# A nanobody against an acidic helical surface of an anti-sigma factor

This site on an anti-sigma factor from Pseudomonadota poses a problem of mixed chemistry. Its helices present carboxylates alongside aromatic and basic side chains, so a binder has to cover nonpolar surface while compensating any charges it takes out of water. All structures and binding effects here are computed predictions, not measurements.

Target sequence: MSKNAIALEVSQDEALVLFEWLAELDSNNSGPADGSAEQKVLWKLEGQLERLLVEPLESDYQQLVEEARRNVLATS

Starting nanobody (VHH): QVQLQESGGGLVQPGGSLRLSCAASGSTSGIRIMGWYRQAPGKQREQVATITRSGEEDYADSVKGRFTISRDNAKNTVYLQMNSLKPEDTAVYYCNAVTYIPGGGGTGSWGQGTQVTVSS

In silico complex, binder last:
Amino acid sequence: MSKNAIALEVSQDEALVLFEWLAELDSNNSGPADGSAEQKVLWKLEGQLERLLVEPLESDYQQLVEEARRNVLATS
Amino acid sequence: QVQLQESGGGLVQPGGSLRLSCAASGSTSGIRIMGWYRQAPGKQREQVATITRSGEEDYADSVKGRFTISRDNAKNTVYLQMNSLKPEDTAVYYCNAVTYIPGGGGTGSWGQGTQVTVSS
Repeated sequence: MSKNAIALEVSQDEALVLFEWLAELDSNNSGPADGSAEQKVLWKLEGQLERLLVEPLESDYQQLVEEARRNVLATS
Repeated sequence: QVQLQESGGGLVQPGGSLRLSCAASGSTSGIRIMGWYRQAPGKQREQVATITRSGEEDYADSVKGRFTISRDNAKNTVYLQMNSLKPEDTAVYYCNAVTYIPGGGGTGSWGQGTQVTVSS
């Protein structure tokens, strides 16, 4: 593995909000251009979230996202 | 709405190799994670390897260093190269694809499975 990797830290709630937003960008074709460096980077982040998060596979996913959004907004 | 077709299974001697393929068809634009799972008789289905569309790989400890997953996004096909096969690798291998929909989360699709038998 590359020694140049940078680790970023977000809360569980922040990760869930980000994951849902990335799914919306993909669904709406609002993300970076096909083949762009930005798309490649976003797909890498998306993939990491897909491996780390269990909520997207749960039946109450929509409620969990809504709760996560509220929690993120409540942080001072 | 995603259909998965596995191929490449068979009978092989210990120490041998097999390459599995799984082609996806249907509504493939939403596929994010593809992977391989296996189930031996009387056991629970277990993850073998998964790969994201960016190429990030994950492996079960029992297969690390011996199996390699790869993916061709243009063909919507995932591959599993299995080297140094052992009798304990004997199982039905299933292809899996997970599609994510905004607000709806992830939905998995499964293939019919392909038998891999490793016997001396």

Numbering is sequential along each chain and follows no antibody scheme. In the starting model, binder R32 in CDR1 forms salt bridges with target D26, E46 and E50. CDR2 lies along the target helix bearing W43 and R51, and CDR3 reaches from target F19 and A23 to P56. Every substitution is in the binder, and each mutant is built from and compared with the incumbent, the best design so far.

## The acidic patch and the CDR3 loop

The first mutant is I33R/R53L/G103R. In the incumbent, I33 rests against target E50, R53 pairs with target D26 and E46 while lying against W43, and the G103 backbone hydrogen-bonds to target E20. The binder bearing these substitutions is predicted to stick worse than the incumbent. It has no reliable bound arrangement. Removing a positive charge from the acidic patch is a plausible cost, although the three effects cannot be separated.

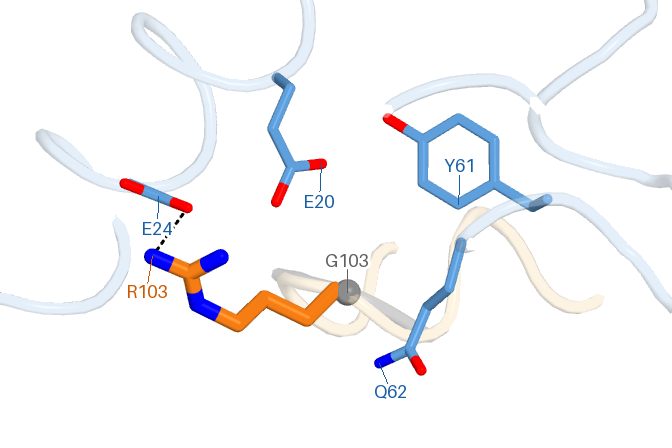
G103R is shown near target E20, E24, Y61 and Q62, with the old side chain gray, the new one orange and target residues blue. These views use one predicted model apiece and draw its polar contacts as dashes; only those that persist from model to model count as bonds in the text.

R53Y/Y100I/G106P replaces the same arginine, together with Y100, which lies against target F19, E50 and P56, and G106, whose backbone hydrogen-bonds to that of target P56. The substitutions render the modelled binder less sticky, and its placement is uncertain. Tyrosine cannot form the arginine's salt bridges, isoleucine lacks an aromatic face, and proline has no backbone NH to donate, so any of them could contribute.

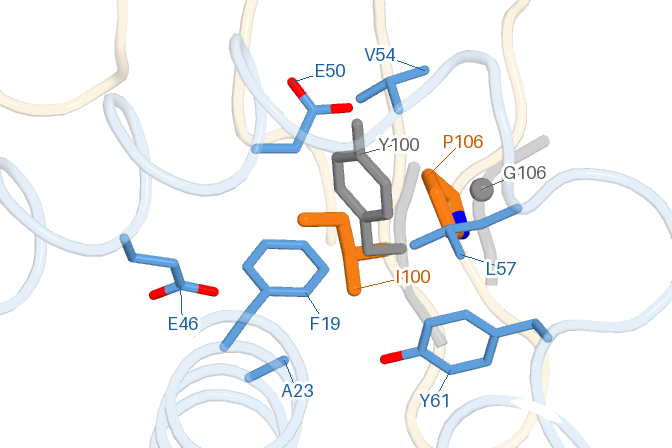
Y100I and G106P are shown with target residues including F19, E50 and Y61.

D58Q/Y100S/G105E alters Y100 and two less involved positions: D58 has no steady target contact, and G105 only grazes target P56 and Y61. This mutant is expected to engage the target less tightly than the incumbent does. Its contacts cannot be assigned with confidence, but serine probably leaves much of the surface under the tyrosine ring uncovered.

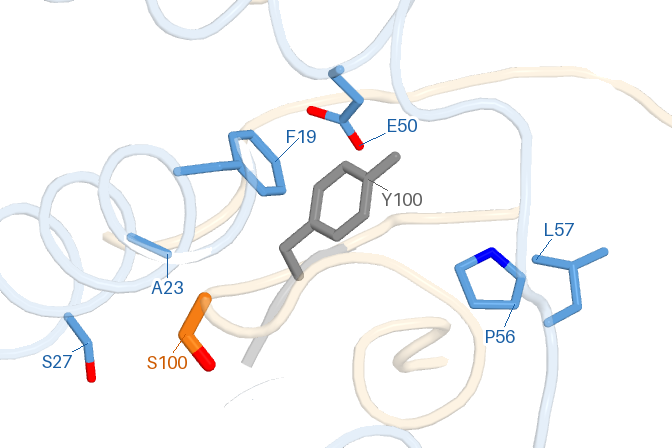
Y100S is shown with target F19, A23, E50 and P56.

In T52S/G104N/G105K, the outgoing threonine sits against target G47, and both glycines brush target Y61. This form is predicted to perform about on a par with the incumbent, which is retained. No dependable complex emerges, so the result only tentatively suggests that these positions tolerate change.

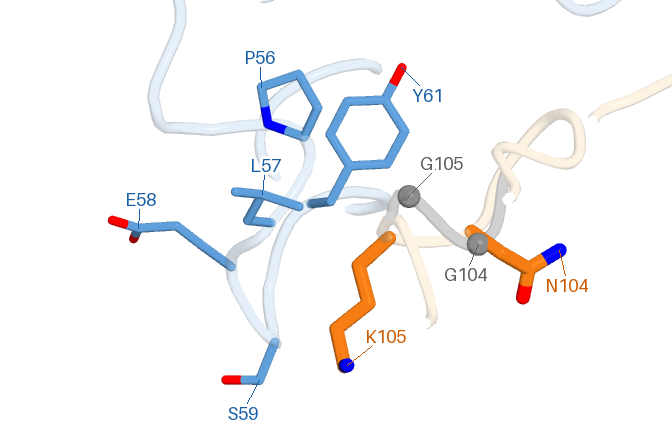
G104N and G105K are shown near target P56, L57, E58 and Y61.

R32K/R53M changes both arginines that pair with target D26 and E46, of which R32 also reaches target E50. The combination is predicted to be detrimental to binding, and the model settles on no clear pose. Methionine removes a charge, while lysine keeps one but lacks the broad guanidinium group that can bridge neighbouring carboxylates. Either could weaken the network.

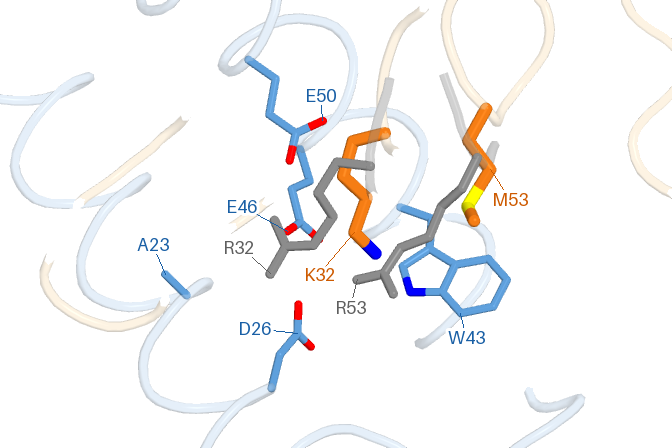
R32K and R53M are shown with target D26, W43, E46 and E50.

## CDR3 and the surface around target F19 and Y61

P102W/G105V replaces a proline seated against target A23, E24 and S27 and the glycine beside target P56 and Y61. The resulting binder is computed to stick worse than the incumbent, with no trustworthy bound structure. Tryptophan may be too large for the proline's place on the helix, and both substitutions could reshape the loop.

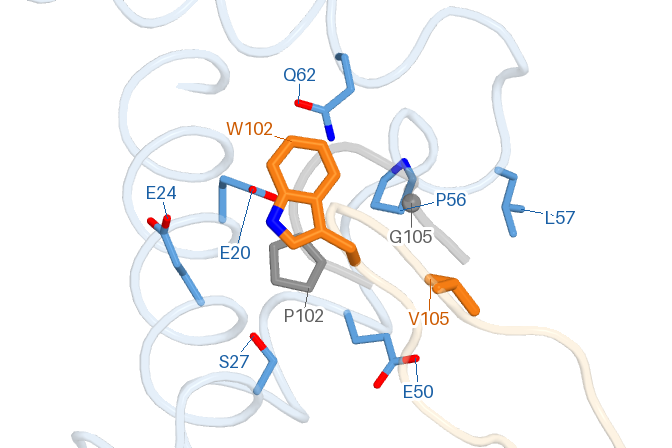
P102W and G105V are shown with target E20, E24, S27 and P56.

Y100F/G104I removes the hydroxyl from the ring that contacts target F19, E50 and P56, and adds a side chain where glycine skims target Y61. In the prediction, it renders the binder stickier, and this mutant becomes the incumbent. F100 keeps target F19 and P56 and trades E50 for A23 and Y61, while I104 still only grazes Y61. More nonpolar packing or a less flexible loop could explain the gain, but neither substitution is tested alone.

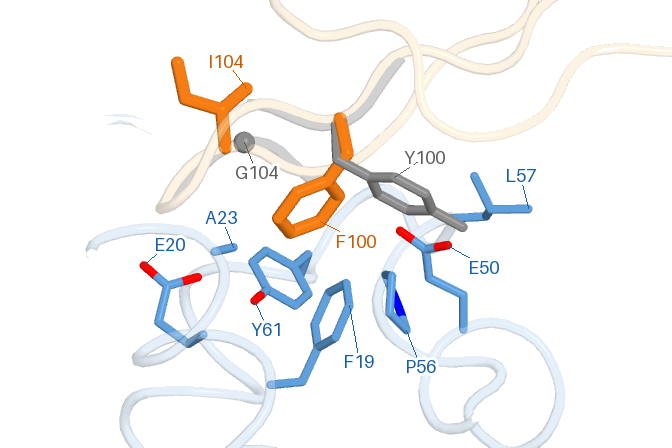
Y100F and G104I are shown with target F19, A23, E50, P56 and Y61.

I33W/G105D acts on two marginal contacts in this incumbent, I33 with target E50 and G105 with target P56 and Y61. The mutant is predicted to engage the target less tightly, and its pose is unresolved. Tryptophan might crowd the neighbouring salt bridges of binder R32, or aspartate might be repelled by target E58.

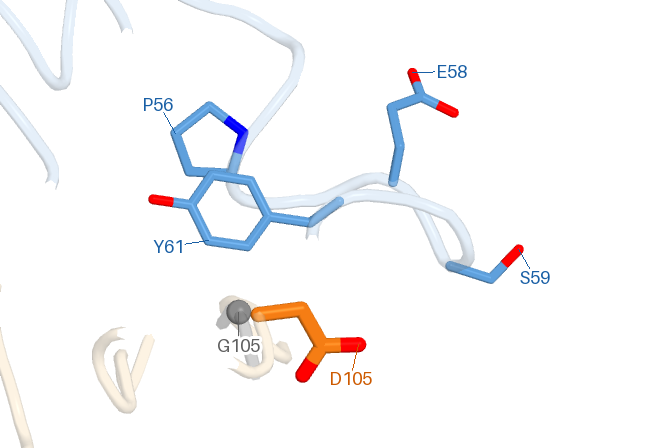
G105D is shown near target P56, E58, S59 and Y61.

F100Y/G103R/G106A restores the hydroxyl to the ring lying among target F19, A23, P56 and Y61, and replaces the glycines whose backbones bond to target E20 and P56. This form performs better than the incumbent in the calculation, and all three substitutions are carried forward. Y100 resumes its original contacts, and both backbone hydrogen bonds survive. R103 adds packing against target Q62, as does R32 against target E46. The new side chains may extend the interface and steady the loop while preserving its backbone anchors.

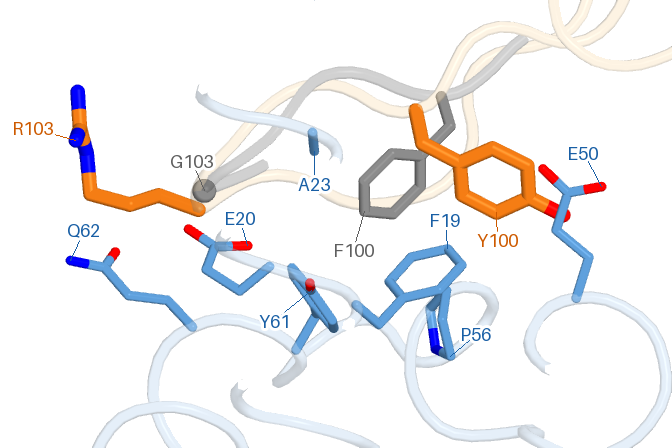
F100Y and G103R are shown with target F19, E20, E50, P56 and Q62.

## The margins of CDR2 and CDR3

E57A/T107V changes two residues that have no persistent contact with the target. The pair is predicted to be beneficial for binding and joins the incumbent. Neither new residue makes a steady contact either, although binder S54 picks up packing against target K44. Direct contacts do not explain the gain, but shedding a negative charge near an acidic target may help.

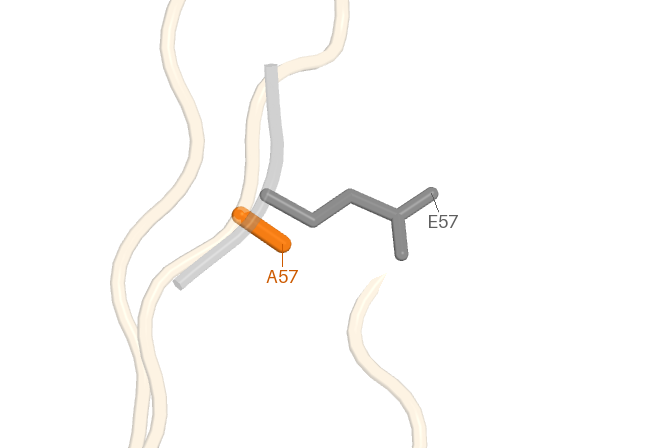
E57A is shown, with no target residue close enough to be drawn.

E56W/I101W replaces a glutamate that forms a salt bridge with target R51 and an isoleucine in glancing contact with target Y61. The mutant is expected to stick about as well as the incumbent and is not adopted. W56 lies against target R51, and W101 meets target S27. The added packing may roughly offset the lost ion pair.

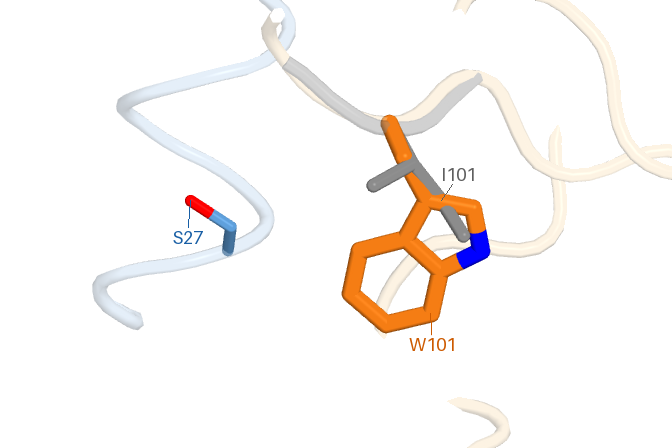
I101W is shown with target S27.

## The central contacts of CDR3

P102Y/A106T alters the proline against target A23, E24 and S27 and the alanine whose backbone bonds to target P56. The substitutions render the binder far less sticky in the prediction, and no credible pose remains. As with tryptophan, a large aromatic residue at binder position 102 may fit poorly or release a turn that proline holds. The branched threonine could also disturb the backbone bond.

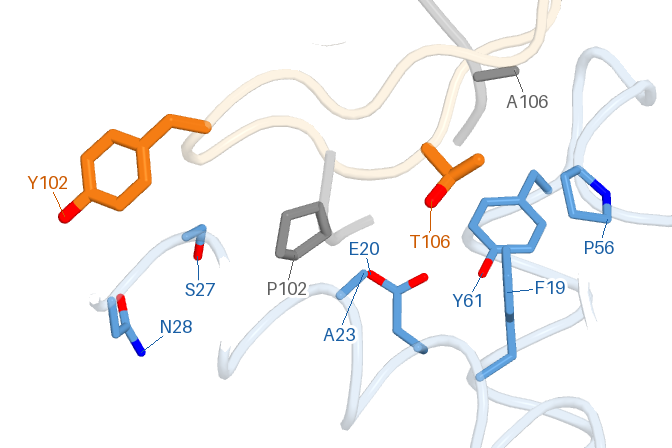
P102Y and A106T are shown with target residues including A23, S27 and P56.

Y100E/R103L/I104V replaces the ring on target F19, E50 and P56, the arginine at target E20 and Q62, and the isoleucine that skims target Y61. This binder is predicted to engage less tightly than the incumbent does. E100 still touches target F19 and E50, but loses P56 and puts its negative charge close to that of E50. L103 keeps the backbone bond and contacts target E20, Q62 and V65, V104 remains peripheral, and binder N73 meets target W43. Repulsion and the missing ring probably outweigh the added packing.

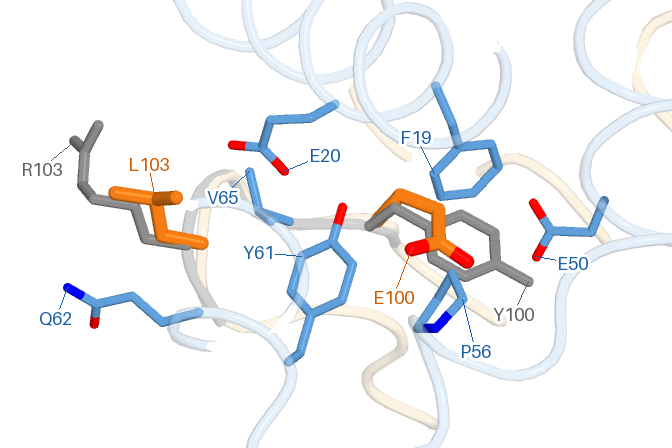
Y100E and R103L are shown with target F19, E20, E50, Q62 and V65.

In S54A/P102K, the outgoing serine rests on target W43 and K44, and the proline on target A23, E24 and S27. This form is computed to perform far worse than the incumbent. A54 retains only target W43, while K102 forms a salt bridge with target E24 but leaves A23 and S27. The result fits a need for proline's compact shape that a new ion pair cannot replace, although S54A may share the cost.

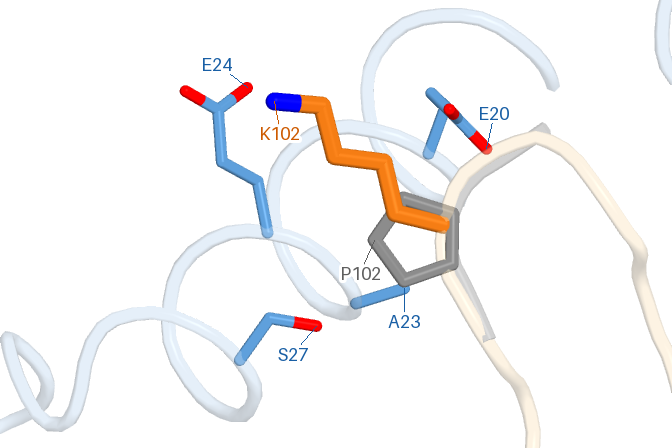
P102K is shown with target E20, A23, E24 and S27.

Y100F/A106S takes the hydroxyl from the tyrosine on target F19, E50 and P56, and adds one to the alanine bonded to the target P56 backbone. The combination is predicted to be strongly detrimental to binding. F100 again exchanges target E50 for A23 and Y61, and S106 keeps the backbone bond. Elsewhere, R32 loses its salt bridge to target D26, S54 its contact with target K44, and P102 its contact with target S27, suggesting a shift across the interface. Because Y100F earlier accompanies a gain, the cause may be the serine, or a different response to phenylalanine in the altered loop.

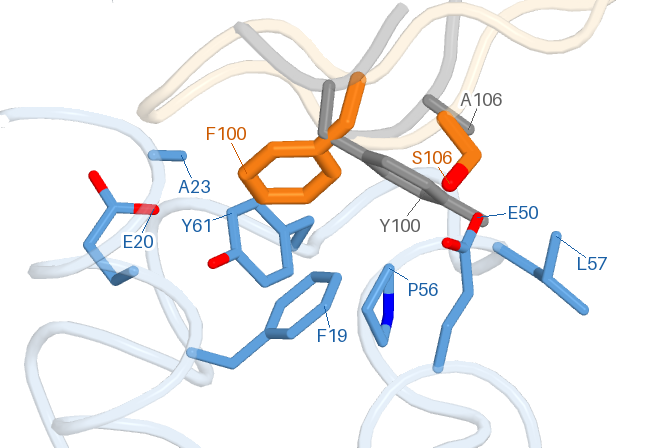
Y100F and A106S are shown with target F19, A23, E50, P56 and Y61.

## CDR2 and the target helix from W43 to R51

G30S/T52D/I101L changes three residues that only brush the target in the incumbent, at D26, E50 and Y61 respectively. The binder bearing them is predicted to stick better and becomes the incumbent. S30 settles against target D26, and D52 forms a salt bridge with target R51 despite lying near the like charge of target E50. Binder D58 now also pairs with R51, and binder E56 gains a backbone hydrogen bond to it, while L101 makes only light contact. The network around target R51 is a plausible source of the gain, though no substitution is isolated.

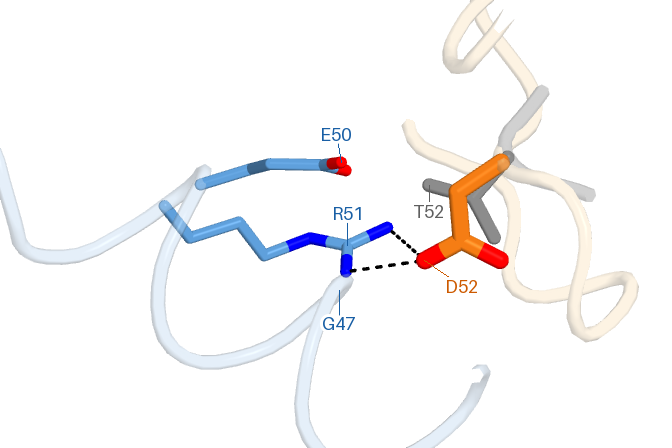
T52D is shown with target G47, E50 and R51.

S54A/L101Y/G105K replaces the serine on target W43 and K44, the leucine grazing target A23 and Y61, and the glycine grazing target P56 and Y61. It renders the modelled binder less sticky. A54 and Y101 keep their predecessors' contacts, K105 lies against target L57 and E58, and binder N73 reaches target W43, while binder S30 loses target D26. These contacts do not clearly explain the decline.

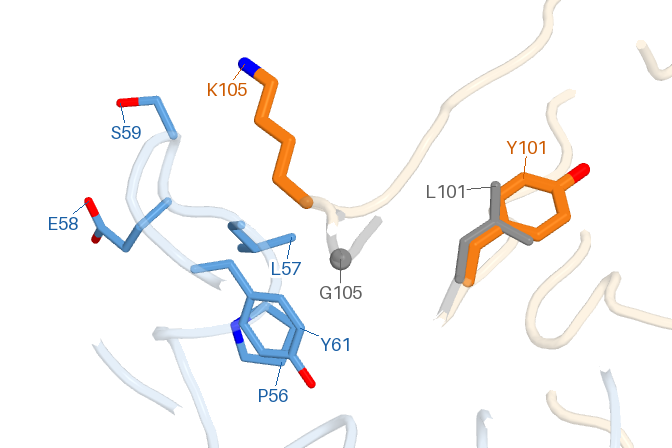
L101Y and G105K are shown with target P56, L57, E58 and Y61.

R53W/I104W replaces the arginine that pairs with target D26 and E46 beside W43, and the isoleucine at the edge of target Y61. The mutant is expected to engage the target far less tightly than the incumbent does, and it cannot be placed reliably. Loss of the salt bridges is a likely cause, consistent with the leucine, tyrosine and methionine variants at binder position 53, though bulk at position 104 may contribute.

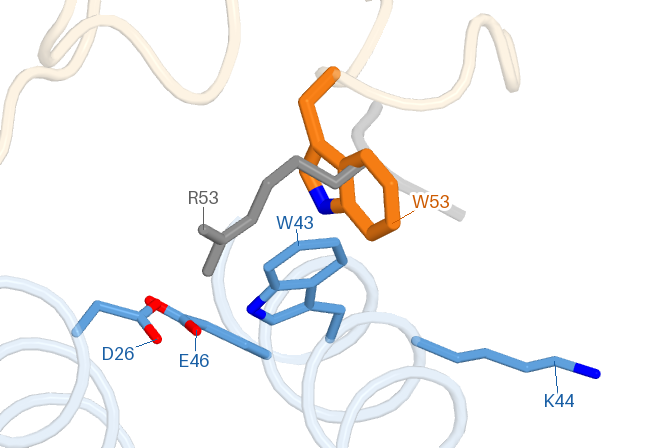
R53W is shown with target D26, W43, K44 and E46.

## The whole interface

The best design overall carries G30S/T52D/E57A/I101L/G103R/G104I/G106A/T107V. It is predicted to bind far better than the starting nanobody, and its interface is modelled with confidence.

Final sequence: QVQLQESGGGLVQPGGSLRLSCAASGSTSSIRIMGWYRQAPGKQREQVATIDRSGEADYADSVKGRFTISRDNAKNTVYLQMNSLKPEDTAVYYCNAVTYLPRIGAVGSWGQGTQVTVSS

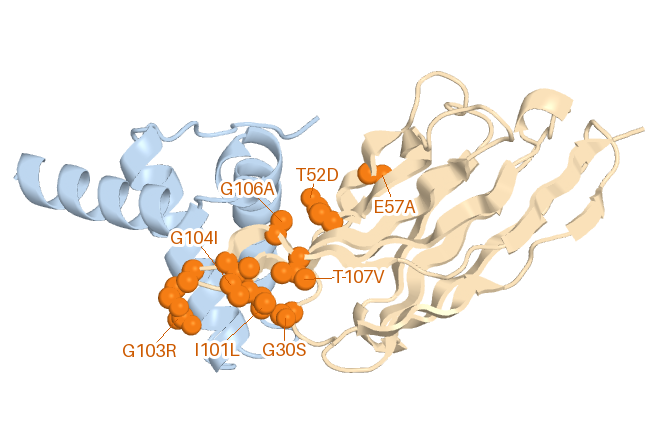
The final complex is shown with the target pale blue, the binder pale orange and the side chains that differ from the start as orange spheres.

Because every mutant combines substitutions, preferences at single positions are inferences. The predictions favor charges matched to each part of the site: arginines at binder positions 32 and 53 for the patch of target D26, E46 and E50, and aspartates at binder positions 52 and 58 for target R51. Small serines at binder positions 30 and 54 fit against target D26 and against target W43 and K44, respectively.

In CDR3, the predictions favor an aromatic ring at position 100 over target F19 and P56, with tyrosine the safer choice in the final loop, and proline at 102 against target A23, E24 and S27. Binder positions 103 and 106 supply backbone hydrogen bonds to target E20 and P56, which arginine and alanine respectively preserve. The predictions disfavor designs that give up the arginines at the acidic patch, put a small, aliphatic or acidic residue at binder position 100, or replace binder P102, even when the replacement adds a salt bridge.